# Side-chain changes in a minibinder against a deazaflavin-dependent oxidoreductase

The target is a deazaflavin-dependent oxidoreductase of the nitroreductase family, from the Terrabacteria group, and the sequence used may cover just one domain. The site spans its N-terminal region, several strands and loops, and a later helix.

Target sequence: MIDLQAMNERVIAEFRANGRHGDGLPTLLLTTTGARTGRRHVTPMLFLADDDRYIVFAANGGAPGHPDWYRNLVSEPSVDVEADGEAFAAHAIEVTGAARDRLFAKQAKAFPRLAEHQSKTTRPFPVIALSRV

Starting minibinder, 84 residues: MSEAERENAENQAKVNELLLDLVEVFNSEDPEARERFFEFLKGLSIMSDYFDAELKVEMLRAFVGRERAKAAATGVRIPRRPRR

Co-folded model of the target and the binder:
């Protein structure tokens, strides 16, 4: 029987042992507090570096709803980040307006699928800056 | 049964069948199969926001197909899980 929790734990453990995943993509672990449960959730994801901030995109594969990690950080914006071989506390702020559009366009240039998903949905994908506290 | 209820039931049956296929290839007699399975799921987890549900399903089906082809090419067995 496949144990999905054990598989997720292996992903997290390998990230921690290696400091990043092995194909060179900019990856972080985001730890959020469950909005309904209060439990800690660890989610690996791609990020875009912007100055000293880590930018993440709540595209949820173009689905109509936001991903759970976004809902969690709206409820509790104090999060933990593991990136670049270290772990630190961060504060999540949604980026809006022209700054949001610039960051989205930059990531979509590197990952055109992001723009493709946006074009298929009316939900603007939130753009979140994670700043070290 | 409404059309929405029928469509939902059919979608659930398709998801269940894919999960069984994944269990079967996870249990391949190739000793490296569990590691390939882990590495595949790791990639899906990292890219989750960049893949829609349809693409994720297609990637899972393609993974199952590759594992079955590898077993056929090398003579390694994938045990079938009895359902009924």
């Amino acid at each position: 029987m496949i144990d999905l929790q054990a598989m997720n734990e292996r992903v997290i453990a390998e990230f921690r042992a290696n400091g990043r995943h092995g194909d060179g993509l900019p990856t972080l672990l985001l730890t959020t507090t469950g909005a309904r449960t209060g439990r800690r959730h660890v989610t690996p994801m791609l990020f875009l570096a912007d100055d000293d901030r880590y930018i993440v995109f709540a595209a949820n594969g173009g689905a109509p709803g936001h991903p759970d990690w976004y809902r969690n950080l709206v409820s509790e914006p104090s999060v933990d980040v593991e990136a670049d071989g270290e772990a630190f506390a961060a504060h999540a702020i949604e980026v809006t307006g022209a700054a949001r559009d610039r960051l989205f366009a930059k990531q979509a240039k590197a990952f055109p699928r992001l723009a493709e998903h946006q074009s298929k949905t009316t939900r603007p994908f939130p753009v979140i800056a994670l700043s070290r506290v | 049964m409404s059309e929405a209820e029928r469509e939902n039931a059919e979608n659930q049956a398709k998801v269940n069948e894919l999960l069984l296929d994944l269990v079967e290839v996870f249990n391949s007699e190739d000793p490296e199969a569990r590691e390939r399975f882990f590495e595949f799921l790791k990639g899906l987890s990292i890219m989750s926001d960049y893949f829609d549900a349809e693409l994720k399903v297609e990637m899972l089906r393609a993974f199952v197909g590759r594992e079955r082809a590898k077993a056929a090419a090398t003579g390694v067995r994938i045990p079938r899980r009895p359902r009924r």

All structures are computed, and each effect on binding reflects a prediction model's assessment of the interface rather than a measurement. Each step mutates the template, meaning the best binder so far, and is compared with it. Mutations always belong to the binder, and target residues are labelled as such.

## Helix 2 and the adjoining loop

Step 1 makes F37A in helix 2. The starting design cannot be placed reliably on the target, so the phenylalanine has no assignable contacts. The mutation is predicted to stabilize the complex greatly and enters the template. The alanine makes no persistent contact, so direct interactions do not explain the gain. Removing the ring may let the binder's helices settle into a better arrangement.

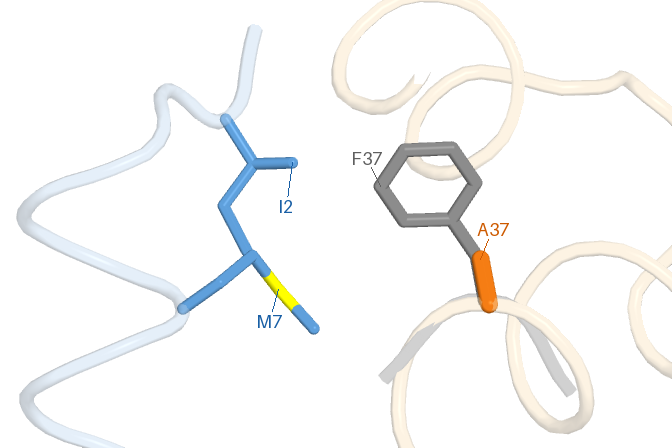
F37A near target I2 and M7, with the old side chain in gray, the new one in orange and target residues in blue. Dashes in these pictures mark polar contacts in a single prediction; the discussion ignores those that don't recur across predictions.

Step 2 introduces F51M in the loop after helix 2, where the phenylalanine grazes target G61, R113 and H117. Predicted stability is about the same, and the template stays. Methionine brushes target G61 and H117, while binder E35 and F38 lose contacts with target R10 and M7, respectively. An aromatic ring appears unnecessary here.

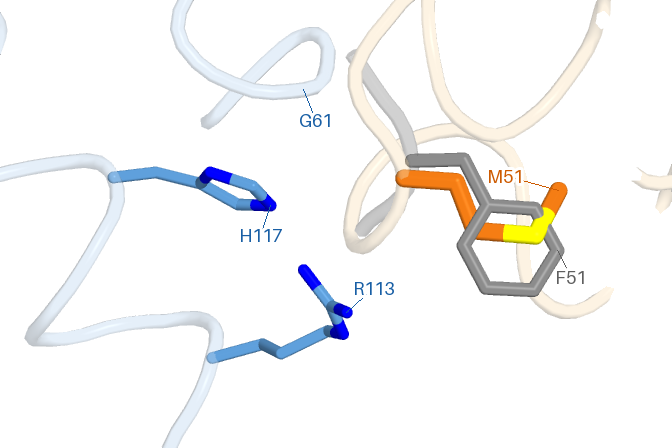
F51M with target G61, R113 and H117.

In step 3, L41Y replaces a helix 2 leucine that rests against target M7. The result is a predicted gain, and the mutation is carried forward. Tyrosine keeps that contact, extends to target N8 and V11, and hydrogen bonds to the asparagine. Elsewhere, binder F26 reaches target I2 and binder K42 forms a salt bridge with target D23. A broad ring with a polar tip probably suits this partly hydrophobic, partly polar surface.

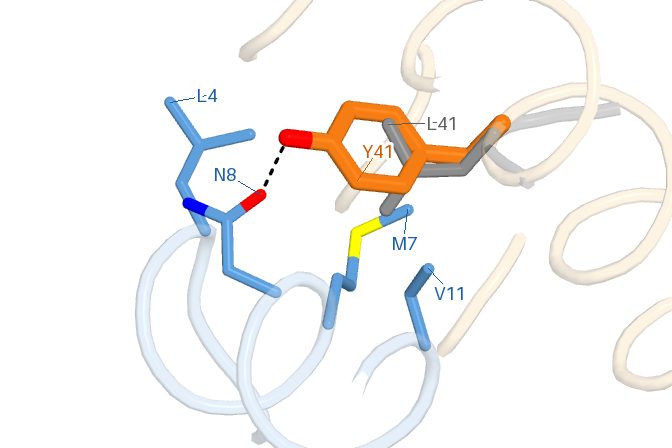
L41Y with target L4, M7, N8 and V11.

Step 4 tests K42F at the next position, whose lysine lies against target V11 and forms salt bridges with target E14 and D23. This is predicted to destabilize the complex and is dropped. Phenylalanine contacts target V11, E14 and R20 but cannot pair with the acids, which likely costs more than the packing returns. Binder M47 and L55 also lose their contacts with target F111 and R113.

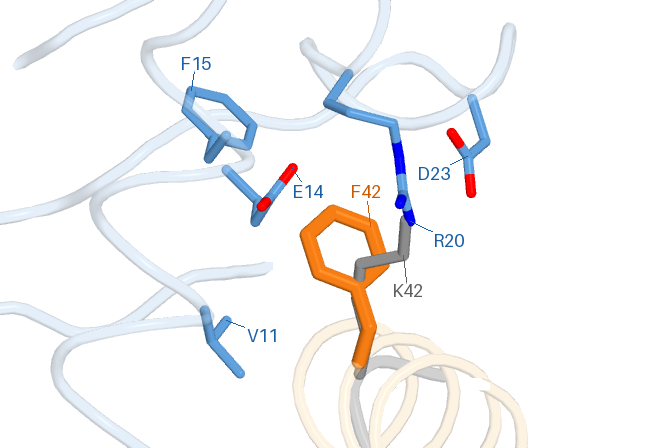
K42F with target V11, E14, R20 and D23.

## The central surface and the flanking helices

Step 5 combines N8Y in helix 1 with I46F in helix 2. The asparagine touches target A63 and P64, and the isoleucine touches target T27 and L46. The pair is predicted to be neutral and is not kept. Tyrosine adds a hydrogen bond to the backbone of target N60. Phenylalanine spreads over target V11, F15, T27, L29, P44 and M45, while binder D49 loses its packing against target W69. The wider footprint brings no net benefit, although the mutations could offset each other.

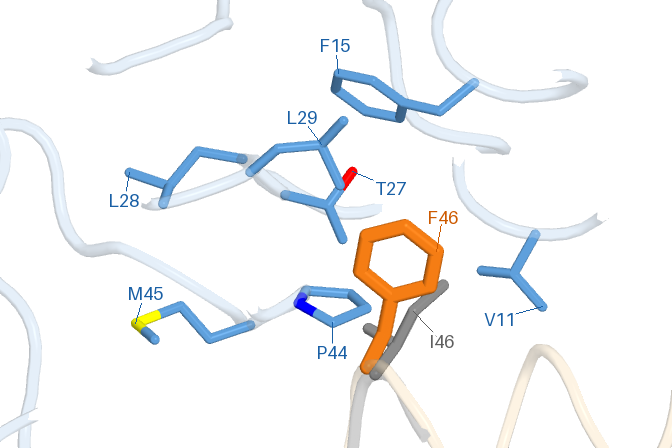
I46F with target V11, F15, T27, L29, P44 and M45.

Step 6 changes two helix 2 tyrosines through Y41R and Y50T. Binder Y41 covers target M7, N8 and V11, while binder Y50 sits among target L46, Q107, F111 and L114 and hydrogen bonds to the glutamine. A large predicted loss follows, and the template keeps both tyrosines. Arginine preserves the hydrogen bond to target N8 and much of the packing. Threonine gives up the whole pocket, touching target R113 and retaining a backbone hydrogen bond to target H117. The vacated pocket is a plausible cause, but neither mutation is tested alone.

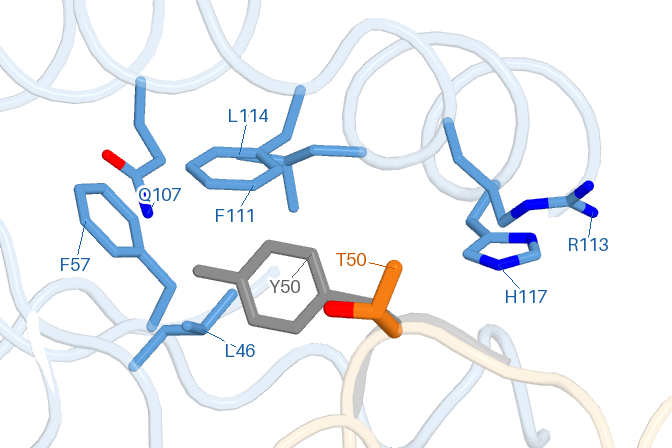
Y50T with target L46, Q107, F111, R113, L114 and H117.

Step 7 pairs E5R, at a helix 1 glutamate resting on target P64, with P82A, at a tail proline with no lasting target contact. Predicted stability hardly moves, so neither is adopted. Arginine rests on the same target proline and alanine remains unengaged, suggesting that neither position is very selective.

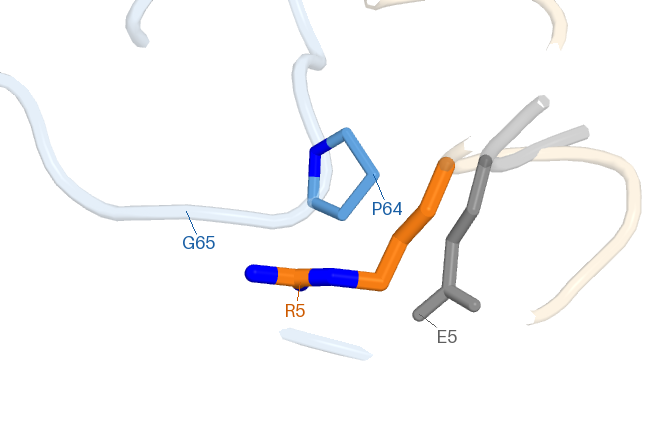
E5R with target P64 and G65.

Step 8 makes F26A in helix 1 and L55E in helix 3. The phenylalanine contacts target I2 and M7, and the leucine leans on target R113. Together they are predicted to stabilize the complex, and both join the template. Alanine keeps the same partners with less bulk. Glutamate forms a salt bridge with target R113 and a hydrogen bond to target H117, which loses its contacts with binder Y50 and D52. Either reduced crowding or better charge pairing could be responsible, and this step cannot separate them.

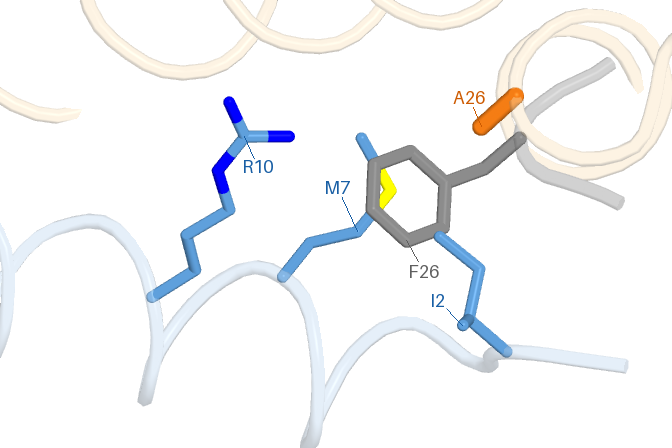
F26A with target I2, M7 and R10.

Step 9 places D49N near the end of helix 2. The aspartate hydrogen bonds to target W69 and to the backbone of target N60 and G61. No appreciable change is predicted, and the aspartate stays. Asparagine keeps the backbone bonds and still lies against the tryptophan, though without the hydrogen bond. That bond and the negative charge therefore seem dispensable.

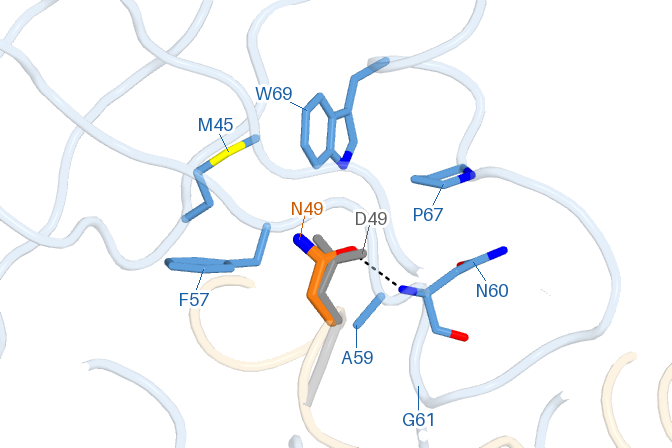
D49N with target N60, G61 and W69.

In step 10, L19D alters a helix 1 leucine that touches target L4. The variant is predicted to match the template and is set aside. Aspartate touches the same residue, perhaps at a spot exposed enough for its charge to remain solvated.

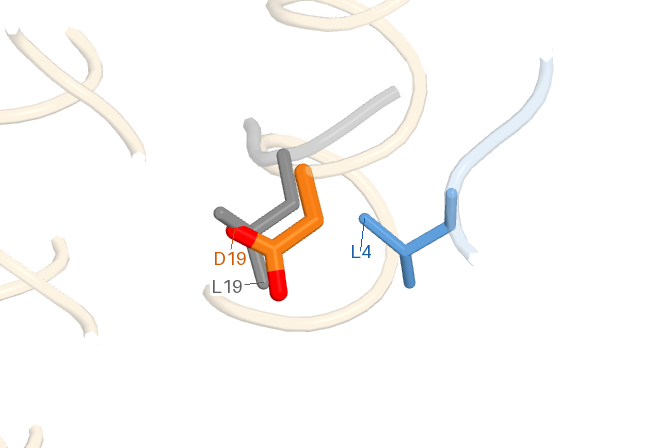
L19D with target L4.

## From the end of helix 2 into helix 3

Step 11 applies S45H to a helix 2 serine that only skims target P44. The predicted effect is negligible, leaving the template unchanged. Histidine settles against target V11 and P44, and binder I46 also reaches that proline. The added packing may be too modest to outweigh the cost of partly burying a polar ring.

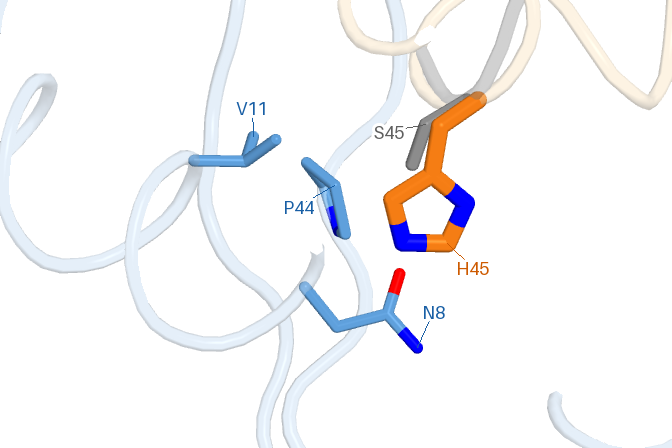
S45H with target N8, V11 and P44.

Step 12 introduces I46K, where the isoleucine lies across the target's strand residues T27, M45 and L46. This gives a predicted loss and is discarded. Lysine forms a salt bridge with target D23 and still touches target T27, but leaves the other two residues. Since phenylalanine is tolerated in step 5, the position appears to need hydrophobic packing that an ion pair cannot replace.

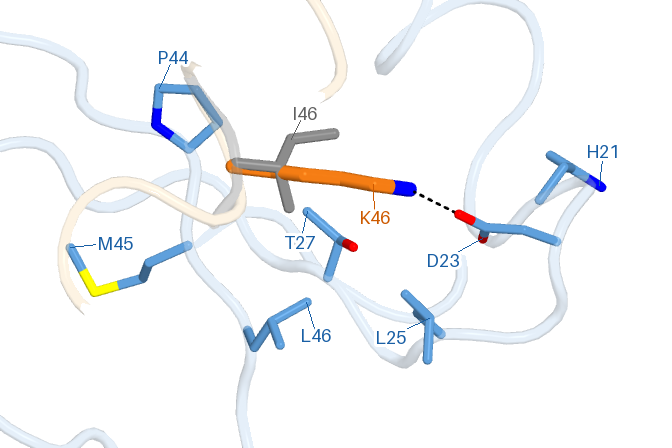
I46K with target D23, T27, M45 and L46.

Step 13 returns to the loop with F51G, at a phenylalanine that now rests on target R113. The mutation is predicted to destabilize the complex severely and is not kept. Glycine only grazes target G61 and H117. Binder Y50 and D52 regain contacts with that histidine, but binder I46 leaves target M45 and L46, and binder D49 loses its bond to target N60. Methionine is tolerated here with little target contact, so glycine probably acts by loosening the loop that positions the end of helix 2.

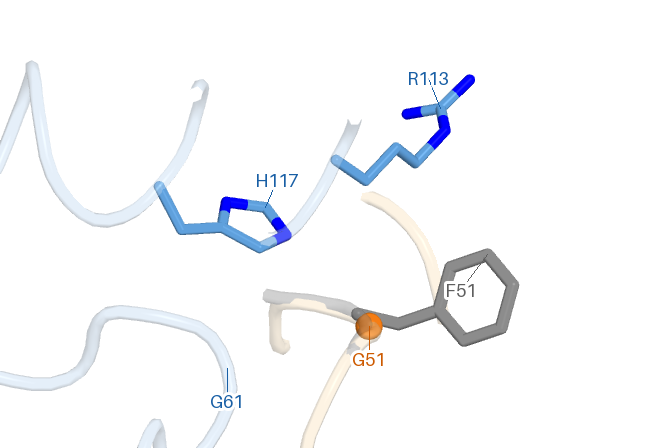
F51G with target G61, R113 and H117.

Step 14 combines D52H in the loop with E55T in helix 3. The aspartate lightly contacts target G61 and H117, while the glutamate has its salt bridge to target R113 and hydrogen bond to target H117. Predicted stability holds level, and the template stands. Histidine remains a marginal contact and threonine has no steady partner, while binder Y50 recovers its backbone bond to target H117 and binder N8 reaches target A63. The salt bridge from step 8 thus seems replaceable, possibly because these contacts compensate.

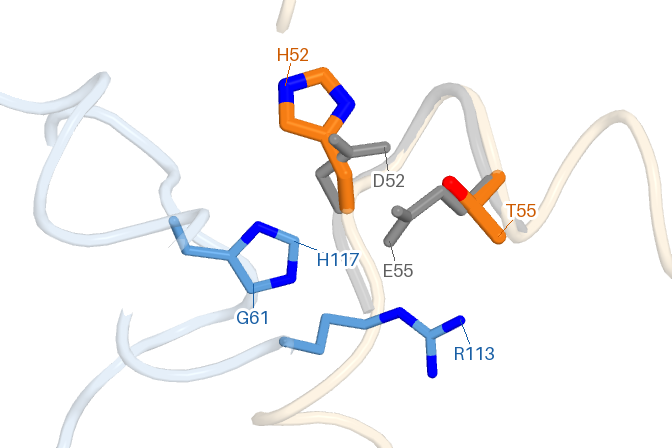
D52H and E55T with target G61, R113 and H117.

## The rim of the interface

Step 15 makes A4I near the start of helix 1, where alanine just reaches target P64. Neither a gain nor a loss is predicted, and alanine is retained. Isoleucine engages the proline no more closely, probably because the position lies too far out.

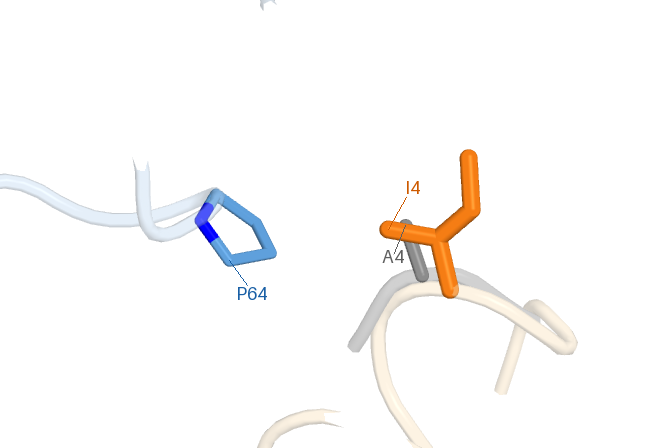
A4I with target P64.

Step 16 tries A4M at the same alanine beside target P64. This too is predicted to be neutral and is not adopted. The longer side chain only brushes target K120, supporting the view that hydrophobic bulk finds little to cover here.

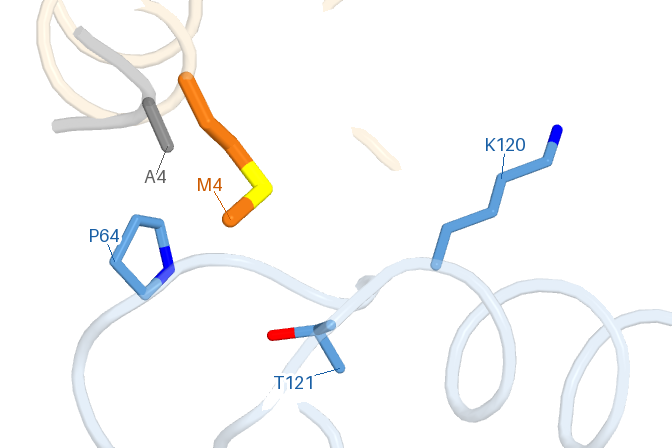
A4M with target P64, K120 and T121.

Step 17 joins E39K in helix 2 with D52L in the loop. The glutamate sits near the similarly charged target E14, and the aspartate skims target G61 and H117. The complex is predicted to be about as stable as before, so the template stays. Lysine removes the like-charge pairing without finding a partner, and leucine lies against target H117. Binder I46 and D49 lose packing against target M45 and W69, which may cancel any benefit.

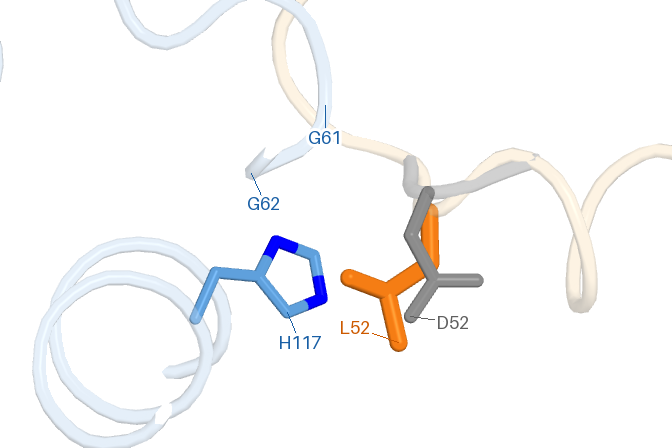
D52L with target G61, G62 and H117.

Step 18 isolates E39K, again replacing the glutamate near target E14. The prediction is essentially unchanged, and the mutation is left out. Lysine still forms no lasting contact, so the original repulsion is probably weak or screened by solvent. By comparison with step 17, D52L also appears to contribute little.

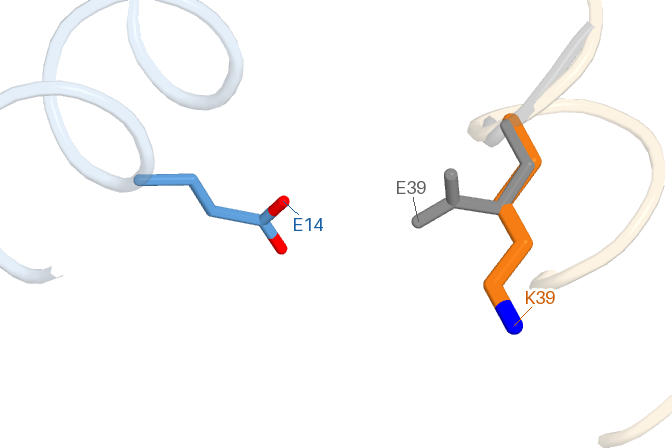
E39K with target E14.

Step 19 introduces F38Y in helix 2, where the ring lies against target R10, V11 and E14. Predicted stability stays about the same, and the template keeps phenylalanine. Tyrosine preserves the packing and adds a hydrogen bond to target E14, which may simply replace bonds that both groups make with water.

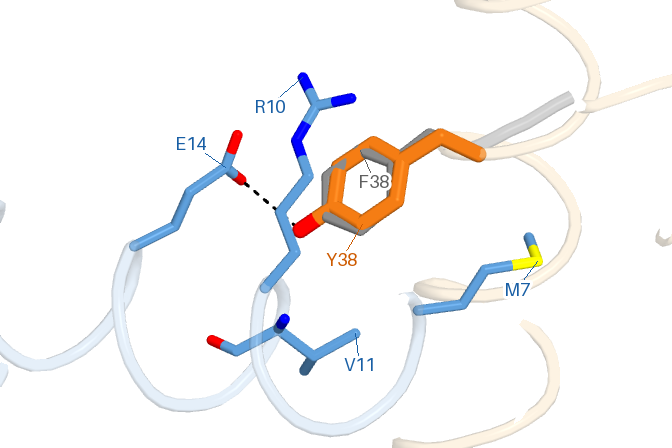
F38Y with target M7, R10, V11 and E14.

## The whole interface

The best design is the template from step 8, carrying F26A, F37A, L41Y and L55E. Its interface is modelled with confidence and represents a large predicted gain over the start.

Final sequence: MSEAERENAENQAKVNELLLDLVEVANSEDPEARERAFEFYKGLSIMSDYFDAEEKVEMLRAFVGRERAKAAATGVRIPRRPRR

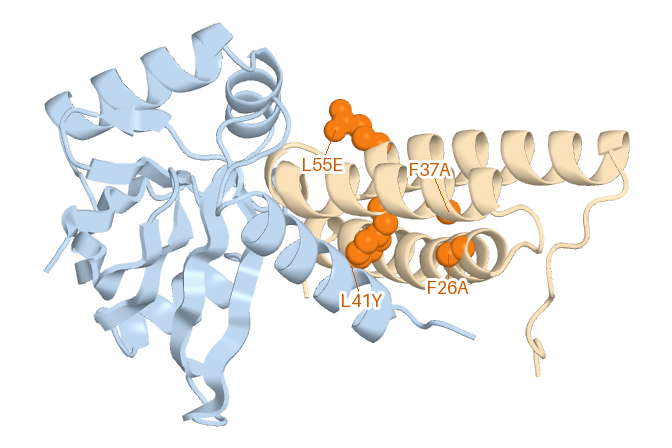
The final complex, with the target in pale blue, the binder in pale orange and side chains that differ from the start as orange spheres.

The predictions favor a binder that engages this target mainly through helix 2. They prefer tyrosine at position 41, packing along the target's N-terminal helix and hydrogen bonding to target N8, and lysine at 42 beside target E14. Position 46 suits a hydrophobic side chain on the target's strands. Tyrosine at 50 fills the pocket formed by target L46, Q107, F111 and L114, although its importance is inferred from a paired mutation. Position 38 accepts phenylalanine or tyrosine, 49 aspartate or asparagine, and 51 phenylalanine or methionine.

The predictions also strongly favor alanine over phenylalanine at binder position 37, and support alanine at 26 together with glutamate at 55. They disfavor an aromatic in place of the lysine at 42, lysine at 46, glycine at 51, and the joint loss of the tyrosines at 41 and 50. Added bulk or altered charge at peripheral binder positions 4, 5, 19, 39 and 52 offers little predicted benefit.